# Substitutions in an antibody Fv directed at ThiS

Target, thiamine biosynthesis protein ThiS from an unclassified Saccharospirillum: MALFVNGEVVQLDSGTTLAALMNERYGERDNMAVALNRMVVPRADWARTELNQADRLDVFHAVAGG

Starting Fv: VH: QVQLQESGPGLVKPSETLSLTCTVSGGSISSGSYTWGWIRQPPGKGLEWIGSIYYDGSTYYNPSLKSRVTISVDTSKNQFSLKMNSMTAADTAVYYCARKPSGGDFDIPPGLAEAFDYWGQGTLVTVSS VL: QSALTQPPSVSGAPGQRVAISCTGSSANTGGKGYFHWYQQLPRTAPKLLIYGDEERPSGVPDRFSGSQSGTSASLVITGLQPEDEADYFCQSVDFSLAALVFGTGTKVTVL

Computed backbone of the complex, before any changes:
Amino acid sequence: MALFVNGEVVQLDSGTTLAALMNERYGERDNMAVALNRMVVPRADWARTELNQADRLDVFHAVAGG
Amino acid sequence: QVQLQESGPGLVKPSETLSLTCTVSGGSISSGSYTWGWIRQPPGKGLEWIGSIYYDGSTYYNPSLKSRVTISVDTSKNQFSLKMNSMTAADTAVYYCARKPSGGDFDIPPGLAEAFDYWGQGTLVTVSS
Amino acid sequence: QSALTQPPSVSGAPGQRVAISCTGSSANTGGKGYFHWYQQLPRTAPKLLIYGDEERPSGVPDRFSGSQSGTSASLVITGLQPEDEADYFCQSVDFSLAALVFGTGTKVTVL
Repeated sequence: MALFVNGEVVQLDSGTTLAALMNERYGERDNMAVALNRMVVPRADWARTELNQADRLDVFHAVAGG
Repeated sequence: QVQLQESGPGLVKPSETLSLTCTVSGGSISSGSYTWGWIRQPPGKGLEWIGSIYYDGSTYYNPSLKSRVTISVDTSKNQFSLKMNSMTAADTAVYYCARKPSGGDFDIPPGLAEAFDYWGQGTLVTVSS
Repeated sequence: QSALTQPPSVSGAPGQRVAISCTGSSANTGGKGYFHWYQQLPRTAPKLLIYGDEERPSGVPDRFSGSQSGTSASLVITGLQPEDEADYFCQSVDFSLAALVFGTGTKVTVL
């Protein structure tokens, strides 16, 4: 399947969860937020959030102290 | 005004590696607001997206080219680069670097994060013996 | 290969209206991709003309307009002027190729 990450097209295996994607691309960073199709997904929900073809992910890098 | 300028050799021998650099001025490549792309255009033909890079090193490649393409960033020089292995005559084209707004900023209008808003002037690369 | 087909050329007299189609092959955009348009003047780099189907960047005249219907898009130029003579490319996503794709290009000639 293919979807967008910050406007970039990315190919993923079917059944990939948001947690798996975030870990593969960004590792275990604490200061990140994600919106799926313009709706914020709390970090606690990433492991149970399934991704679909043509989904739009917006990944935000929170700046600590700033 | 942000400006992008491609640099590199205009002639590459078959089977060798193309190496191009895009220098960004009038803006910072370290900004989280943009990704930086490479697009090519064979003479008299259309455009082909090669790939893009975010300042943290995250890369996005056209799957048709991914096996022979590497895009990298050097934030200290405000530059990003393209390497393309195993060049053939079919790779003769004008190569452009370009900027694309990043979707990680909610202030970006819908769809703009998928479009290239500033382009370099392009550099012709000819693959010939 | 490009998944977006455009007519090779269109022409019009000054002041006339021309339209350029951009047709996706099958449902590759899936009706979920935005269409963007670029103007390429002779021997220059492309310039973003329309993004997000219908939005004009600052400095683009309102005689340029875009629209989208499912897997296809259209660029309309009204009040055609000599400086509009250029190549025009659409751009979208192809979800089957997992790539950003450009259309085949359309040369606009001002008579």

The site centers on the target's N-terminal strands and their connecting turn, N6 and G7. The heavy chain surrounds target E8 and reaches the helical R25, while light CDR-L3 covers target A2, F4 and V9. CDR-H3 extends from the turn toward target R56 and F60.

Numbering is sequential along each chain. Binder residues are marked heavy or light, and unmarked residues belong to the target. Every structure and every statement about binding comes from prediction, not measurement. Each step modifies the parent, the best design up to that point.

## CDR-H2 and the base of CDR-H3

Step 1 makes heavy Y54->L, replacing a tyrosine that only grazes H61. The predicted association with the target seems to hold, and the parent is retained. The leucine finds no stable partner, and heavy Y60 no longer rests against R25. The ring at heavy position 54 probably contributes little in this setting.

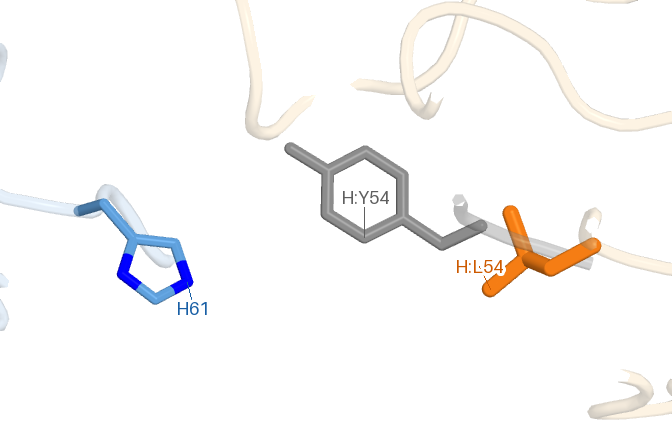
Heavy Y54->L near target H61, with the old side chain in gray, the new one in orange and target residues in blue. These views use one predicted model apiece and draw its polar contacts as dashes; the text goes by what most predictions agree on, which may be fewer bonds.

Step 2 combines heavy A113->S and heavy E114->N. The alanine brushes N6 and G7, while the glutamate lies against F4 and G7 and forms a salt bridge with R56. The variant is modelled as a severely compromised binder and is discarded. No reliable binding geometry emerges, so contacts cannot show whether the shorter asparagine, the more polar serine or both are responsible.

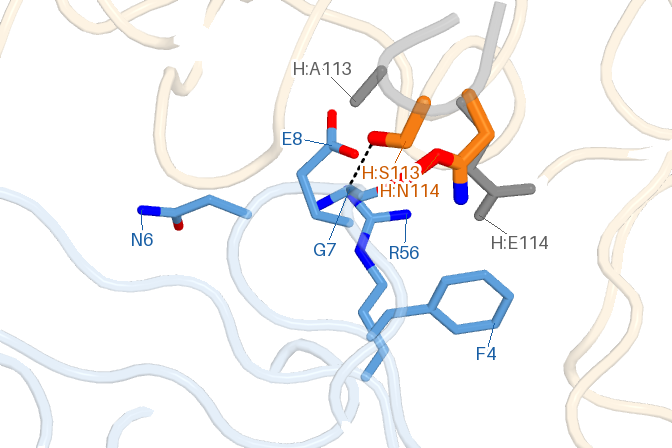
Heavy A113->S and heavy E114->N with target F4, N6, G7 and R56.

## CDR-L3 and CDR-H3 across the strands

Step 3 introduces light L100->W, where the leucine contacts only V9. The substitution is predicted to favor complex formation, and the variant becomes the parent. The tryptophan spans F4, E8 and V9, although heavy E114 loses its contact with F4. The broad indole probably covers strand surface that leucine cannot reach.

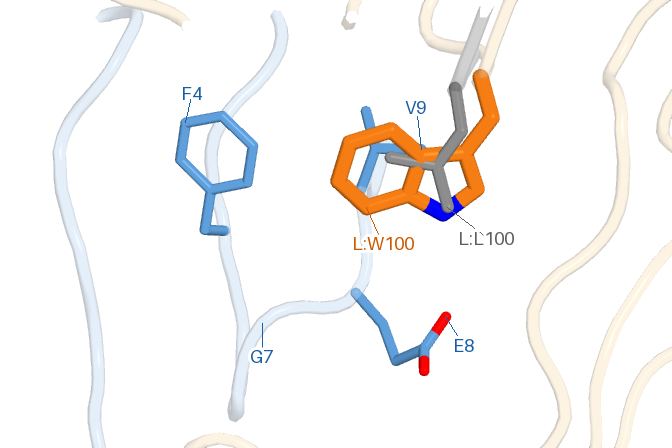
Light L100->W with target F4, G7, E8 and V9.

Step 4 makes heavy K100->L, heavy F106->L and light F95->I. The lysine pairs with E8 and hydrogen bonds to the G7 backbone. Heavy F106 contacts A35, D58 and F60, and light F95 sits among A2, F4, Q53 and A54. Much weaker binding than the parent's is expected, and the variant is dropped. It cannot be placed reliably on the target. Losing a charge pair and two aromatic rings is plausibly costly, but their shares are unresolved.

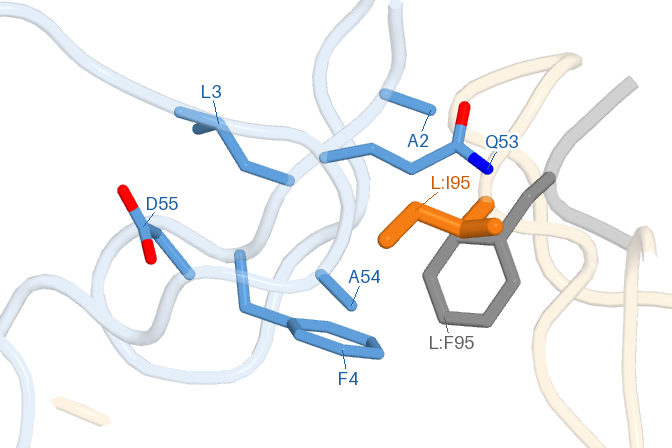
Light F95->I near target A2, F4, Q53 and A54, with the variant superimposed on the parent's pose.

Step 5 joins heavy G104->A and heavy E114->Q with the reversion light W100->L. The glycine skims N6, D58, V59 and F60, the glutamate pairs with R56, and the tryptophan covers F4, E8 and V9. The variant loses predicted affinity and is not kept. The alanine meets N6 and the glutamine meets F4, but the salt bridge is gone and the leucine scarcely reaches V9. Heavy K100 also loses its bond to G7. Given step 3, removal of the tryptophan probably explains at least part of the decline.

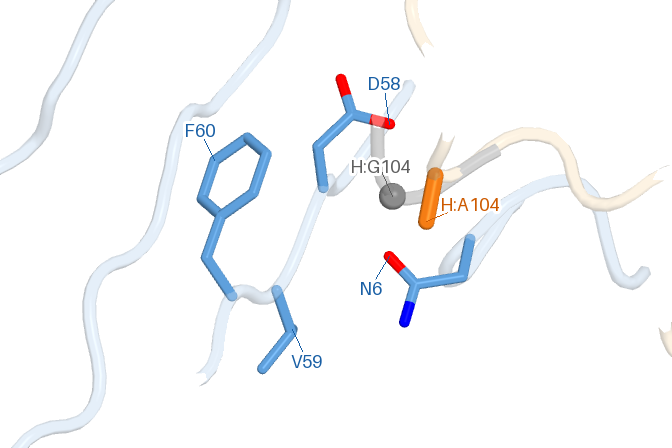
Heavy G104->A with target N6, D58, V59 and F60.

Step 6 tests heavy G103->Q, at a glycine that shares a backbone hydrogen bond with N6. The computed association appears unchanged, so the parent stands. The glutamine preserves the bond and adds packing against N6. Heavy F106 gains contact with R38, while light K32 loses its backbone bond to R56. A main-chain interaction presumably leaves some freedom in the choice of side chain.

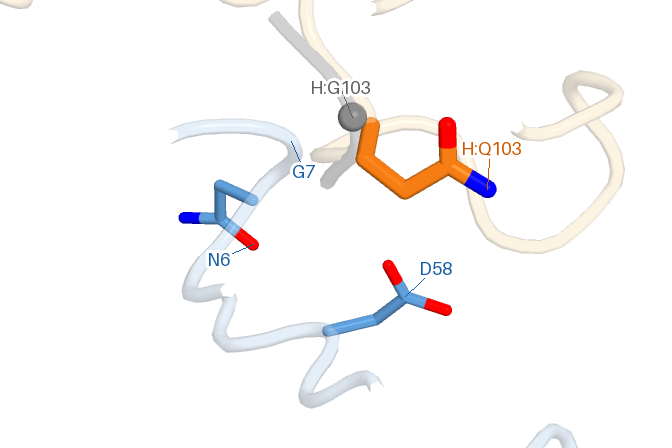
Heavy G103->Q with target N6, G7 and D58.

Step 7 pairs heavy G103->L, at the same backbone link to N6, with light F95->M, at the ring contacting A2, F4, Q53 and A54. In the model the variant is equivalent to the parent, which stays in place. The leucine loses the backbone bond and only brushes the turn, while the methionine keeps A2, F4 and A54. A flexible hydrophobic side chain may replace much of the ring's packing.

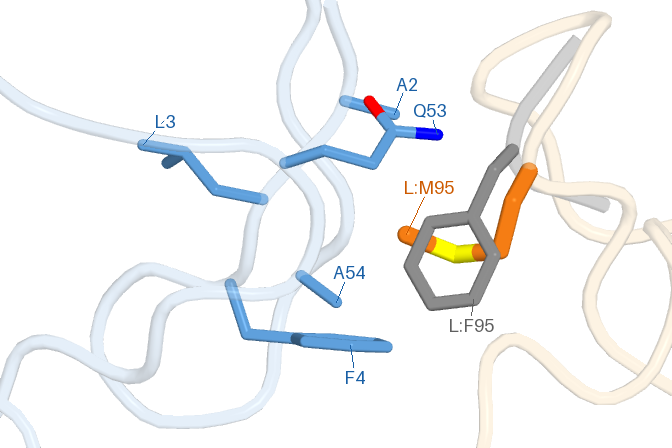
Light F95->M with target A2, F4, Q53 and A54.

## Around target E8 and F4

Step 8 makes heavy T35->F, heavy F106->G and light F95->A. The threonine touches and hydrogen bonds to E8. Heavy F106 lies on A35, D58 and F60, and light F95 on A2, F4, Q53 and A54. The combination is predicted to disfavor complex formation strongly and is rejected. No dependable model of the complex results. Stripping away two large hydrophobic side chains is a plausible cause, although the change beside E8 may also matter.

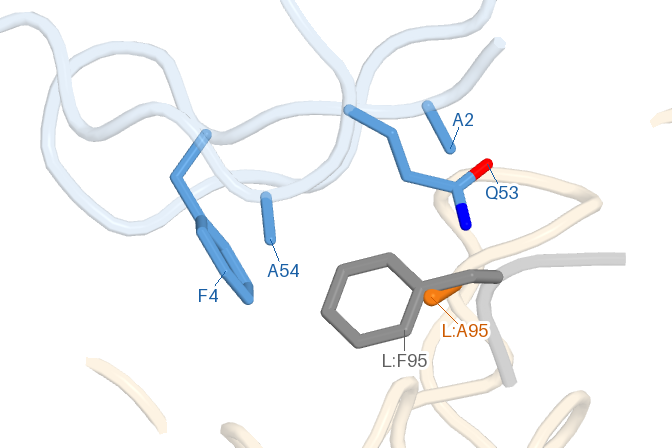
Light F95->A near target A2, F4, Q53 and A54, with the variant overlaid on the parent's pose.

Step 9 introduces heavy Y60->T, replacing a CDR-H2 ring that lies across E8, V10 and R25. The variant is expected to bind more weakly than the parent and is set aside. The threonine hydrogen bonds to E8 but reproduces none of the packing. The heavy T59 backbone bond to R25 and the light W100 contact with E8 also disappear. A small polar group apparently cannot replace a ring that bridges strand and helix.

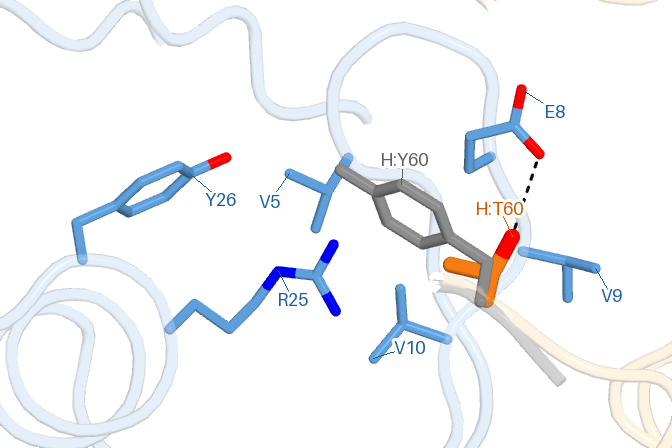
Heavy Y60->T with target V5, E8, V10 and R25.

Step 10 combines light F95->Y with light A99->K. The phenylalanine occupies the patch of A2, F4, Q53 and A54, and the alanine lightly touches V9. Computed affinity falls, and neither substitution is kept. The tyrosine loses A2, while the lysine remains at the margin of V9. The hydroxyl may suit this patch poorly, but an effect of the added charge cannot be excluded.

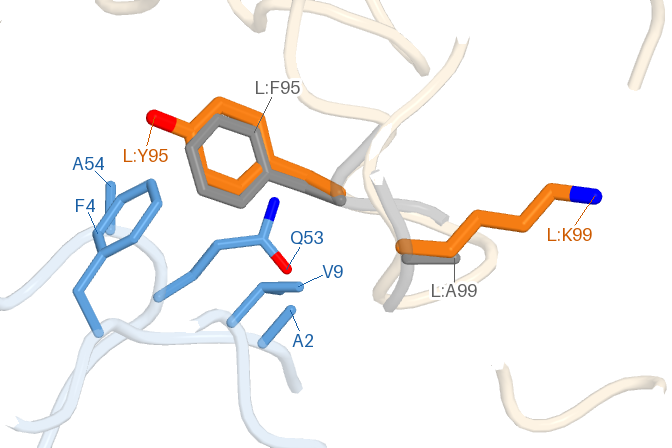
Light F95->Y and light A99->K with target A2, F4, V9, Q53 and A54.

Step 11 makes heavy G103->S and light F95->I, changing the glycine bonded to N6 and the ring on that same patch. The modelled association seems to deteriorate, and the parent is retained. The serine keeps the backbone bond and adds hydrogen bonds to D58 and the G7 backbone. The isoleucine loses A54, and heavy F106 leaves A35. Since heavy position 103 tolerates other residues, the beta-branched isoleucine is the likelier cause, though it is not tested alone.

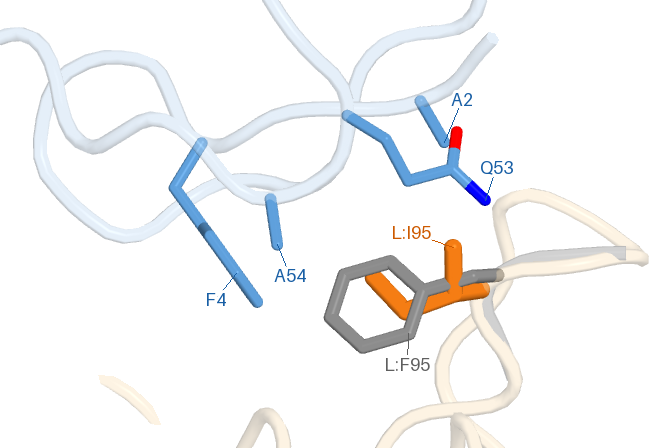
Light F95->I with target A2, F4, Q53 and A54.

## The N6 turn and the D58 strand

Step 12 brings together heavy T35->W and heavy G103->Q. The threonine hydrogen bonds to E8, and the glycine to the N6 backbone. The variant is modelled as an improved binder and becomes the parent. The tryptophan rests against N6 and E8 and bonds to the N6 backbone, while heavy S52 supplies a hydrogen bond to E8. The glutamine keeps the backbone link and contacts N6 and G7. Because glutamine alone is neutral in step 6, the gain probably depends on the indole, which offers both a broad face and a hydrogen bond donor.

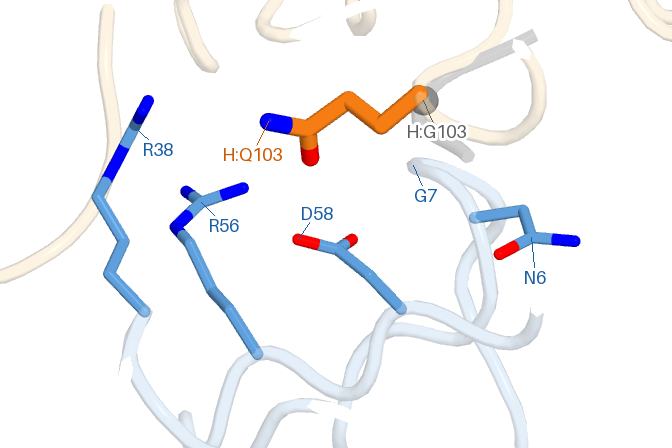
Heavy G103->Q with target N6, G7, R56 and D58.

Step 13 combines the reversion heavy Q103->G with heavy P110->A. The glutamine contacts N6 and G7, whereas the proline has no persistent target partner. The pair is predicted to leave complex formation essentially unaffected, so the parent keeps its glutamine and proline. The glycine retains the backbone bond to N6, and the alanine makes no stable contact. This supports heavy W35 as the main source of the preceding gain.

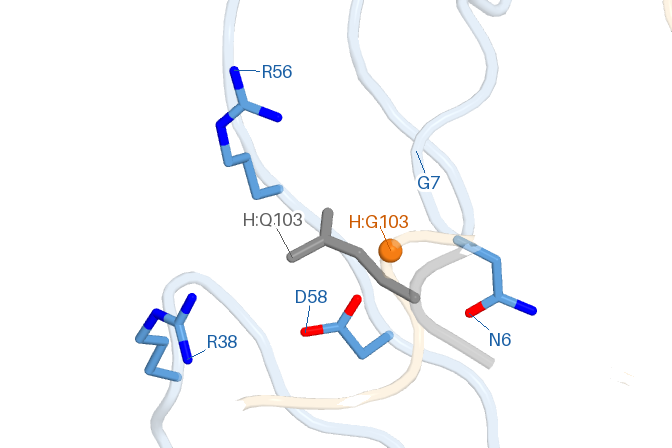
Heavy Q103->G with target N6, G7, R56 and D58.

Step 14 makes heavy G104->L, heavy I108->P and heavy E114->Q. The glycine grazes N6 and F60, the isoleucine has no lasting target contact, and the glutamate pairs with R56. Stronger binding than the parent's is expected, and all three substitutions are carried forward. The leucine settles against N6, D58 and F60, the proline stays off the target, and the glutamine just brushes F4. Heavy D107 takes over the salt bridge to R56. The leucine may fill unused space and the proline may stiffen the loop, but no single substitution can be credited.

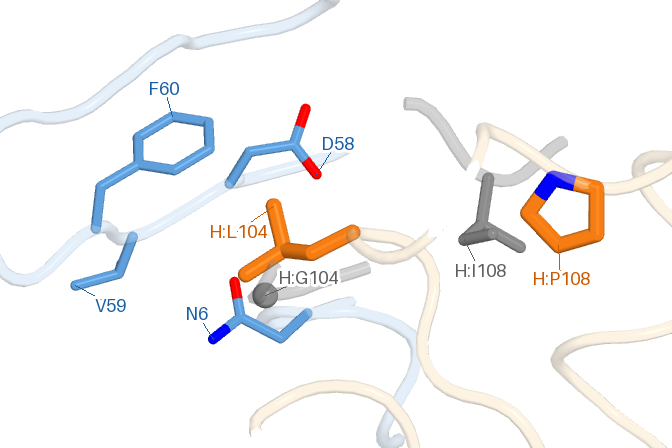
Heavy G104->L and heavy I108->P with target N6, D58, V59 and F60.

## CDR-H2 beside target H61 and R25

Step 15 pairs heavy Y55->A with heavy D56->R. The tyrosine skims H61, and the aspartate both contacts and hydrogen bonds to that histidine. Predicted affinity drops sharply, and the variant is discarded. Its placement is too uncertain for contacts to be read. Arginine removes a hydrogen bond acceptor and reverses the charge beside H61, which may be unfavorable, although the lost ring could also support the loop.

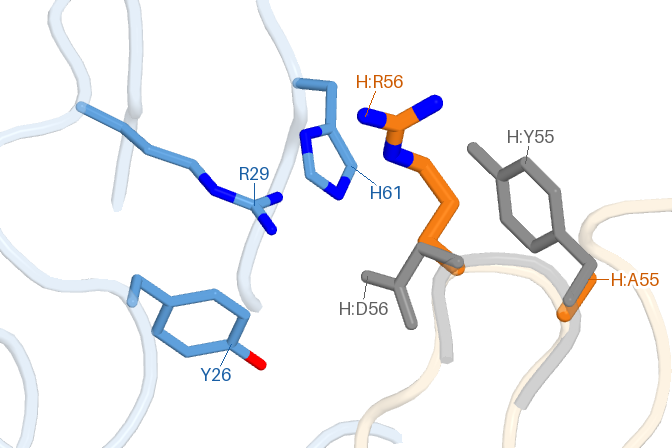
Heavy Y55->A and heavy D56->R near target Y26, R29 and H61, with the variant superimposed on the parent's pose.

Step 16 introduces heavy Y60->K, where the ring now covers V5, E8, V10 and R25. The computed association deteriorates markedly, and the parent stands. The lysine lies close to the similarly charged R25, and the Fv shifts on the target. Heavy W35 loses N6 and heavy W49 loses V9, despite new contacts from CDR-H3. Repulsion probably compounds the loss of ring packing seen in step 9.

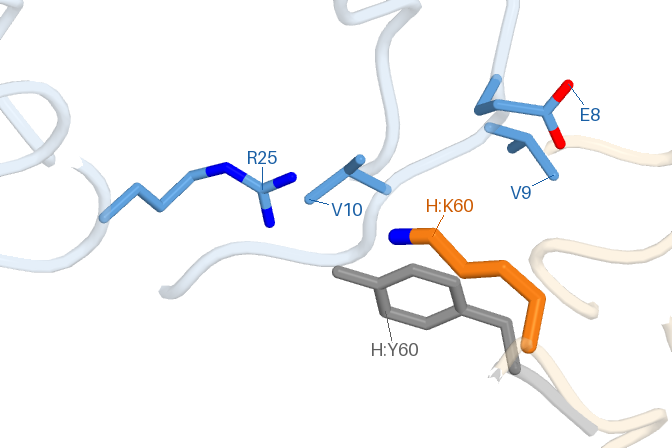
Heavy Y60->K near target E8, V9, V10 and R25, with the parent overlaid on the new pose.

## The interface as a whole

The best design is that of step 14, predicted to bind far better than the starting Fv. It carries heavy T35->W, heavy G103->Q, heavy G104->L, heavy I108->P, heavy E114->Q and light L100->W.

Final Fv: VH: QVQLQESGPGLVKPSETLSLTCTVSGGSISSGSYWWGWIRQPPGKGLEWIGSIYYDGSTYYNPSLKSRVTISVDTSKNQFSLKMNSMTAADTAVYYCARKPSQLDFDPPPGLAQAFDYWGQGTLVTVSS VL: QSALTQPPSVSGAPGQRVAISCTGSSANTGGKGYFHWYQQLPRTAPKLLIYGDEERPSGVPDRFSGSQSGTSASLVITGLQPEDEADYFCQSVDFSLAAWVFGTGTKVTVL

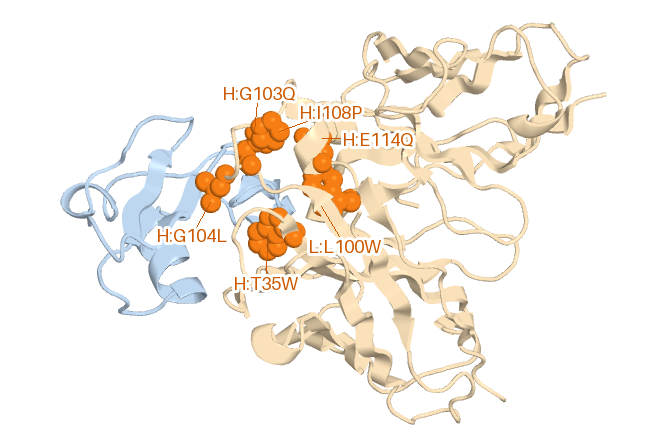
The final complex, with the target in pale blue, the binder in pale orange and side chains that differ from the start as orange spheres.

The predictions favor large aromatic side chains over the target's N-terminal strands and turn. The clearest cases are light W100 on F4, E8 and V9 and heavy Y60 between the strands and R25, followed by heavy W35 at N6. Light position 95 appears to suit phenylalanine or methionine.

The favored design also keeps complementary polar partners: heavy K100 and heavy S52 at E8, heavy D56 at H61, and heavy D107 at R38 and R56. Heavy L104 adds packing at N6, D58 and F60. Support for these comes from contacts or combined substitutions only. Heavy positions 54 and 103 seem more permissive.

The predictions argue against a small polar residue at heavy position 60, and more strongly against a positive charge there, beside R25. Less certainly, they disfavor arginine facing H61, removal of the lysine paired with E8, and alanine, isoleucine or tyrosine at light position 95. Added hydrogen bonds do not rescue the variants of steps 9 and 11, which give up aromatic packing.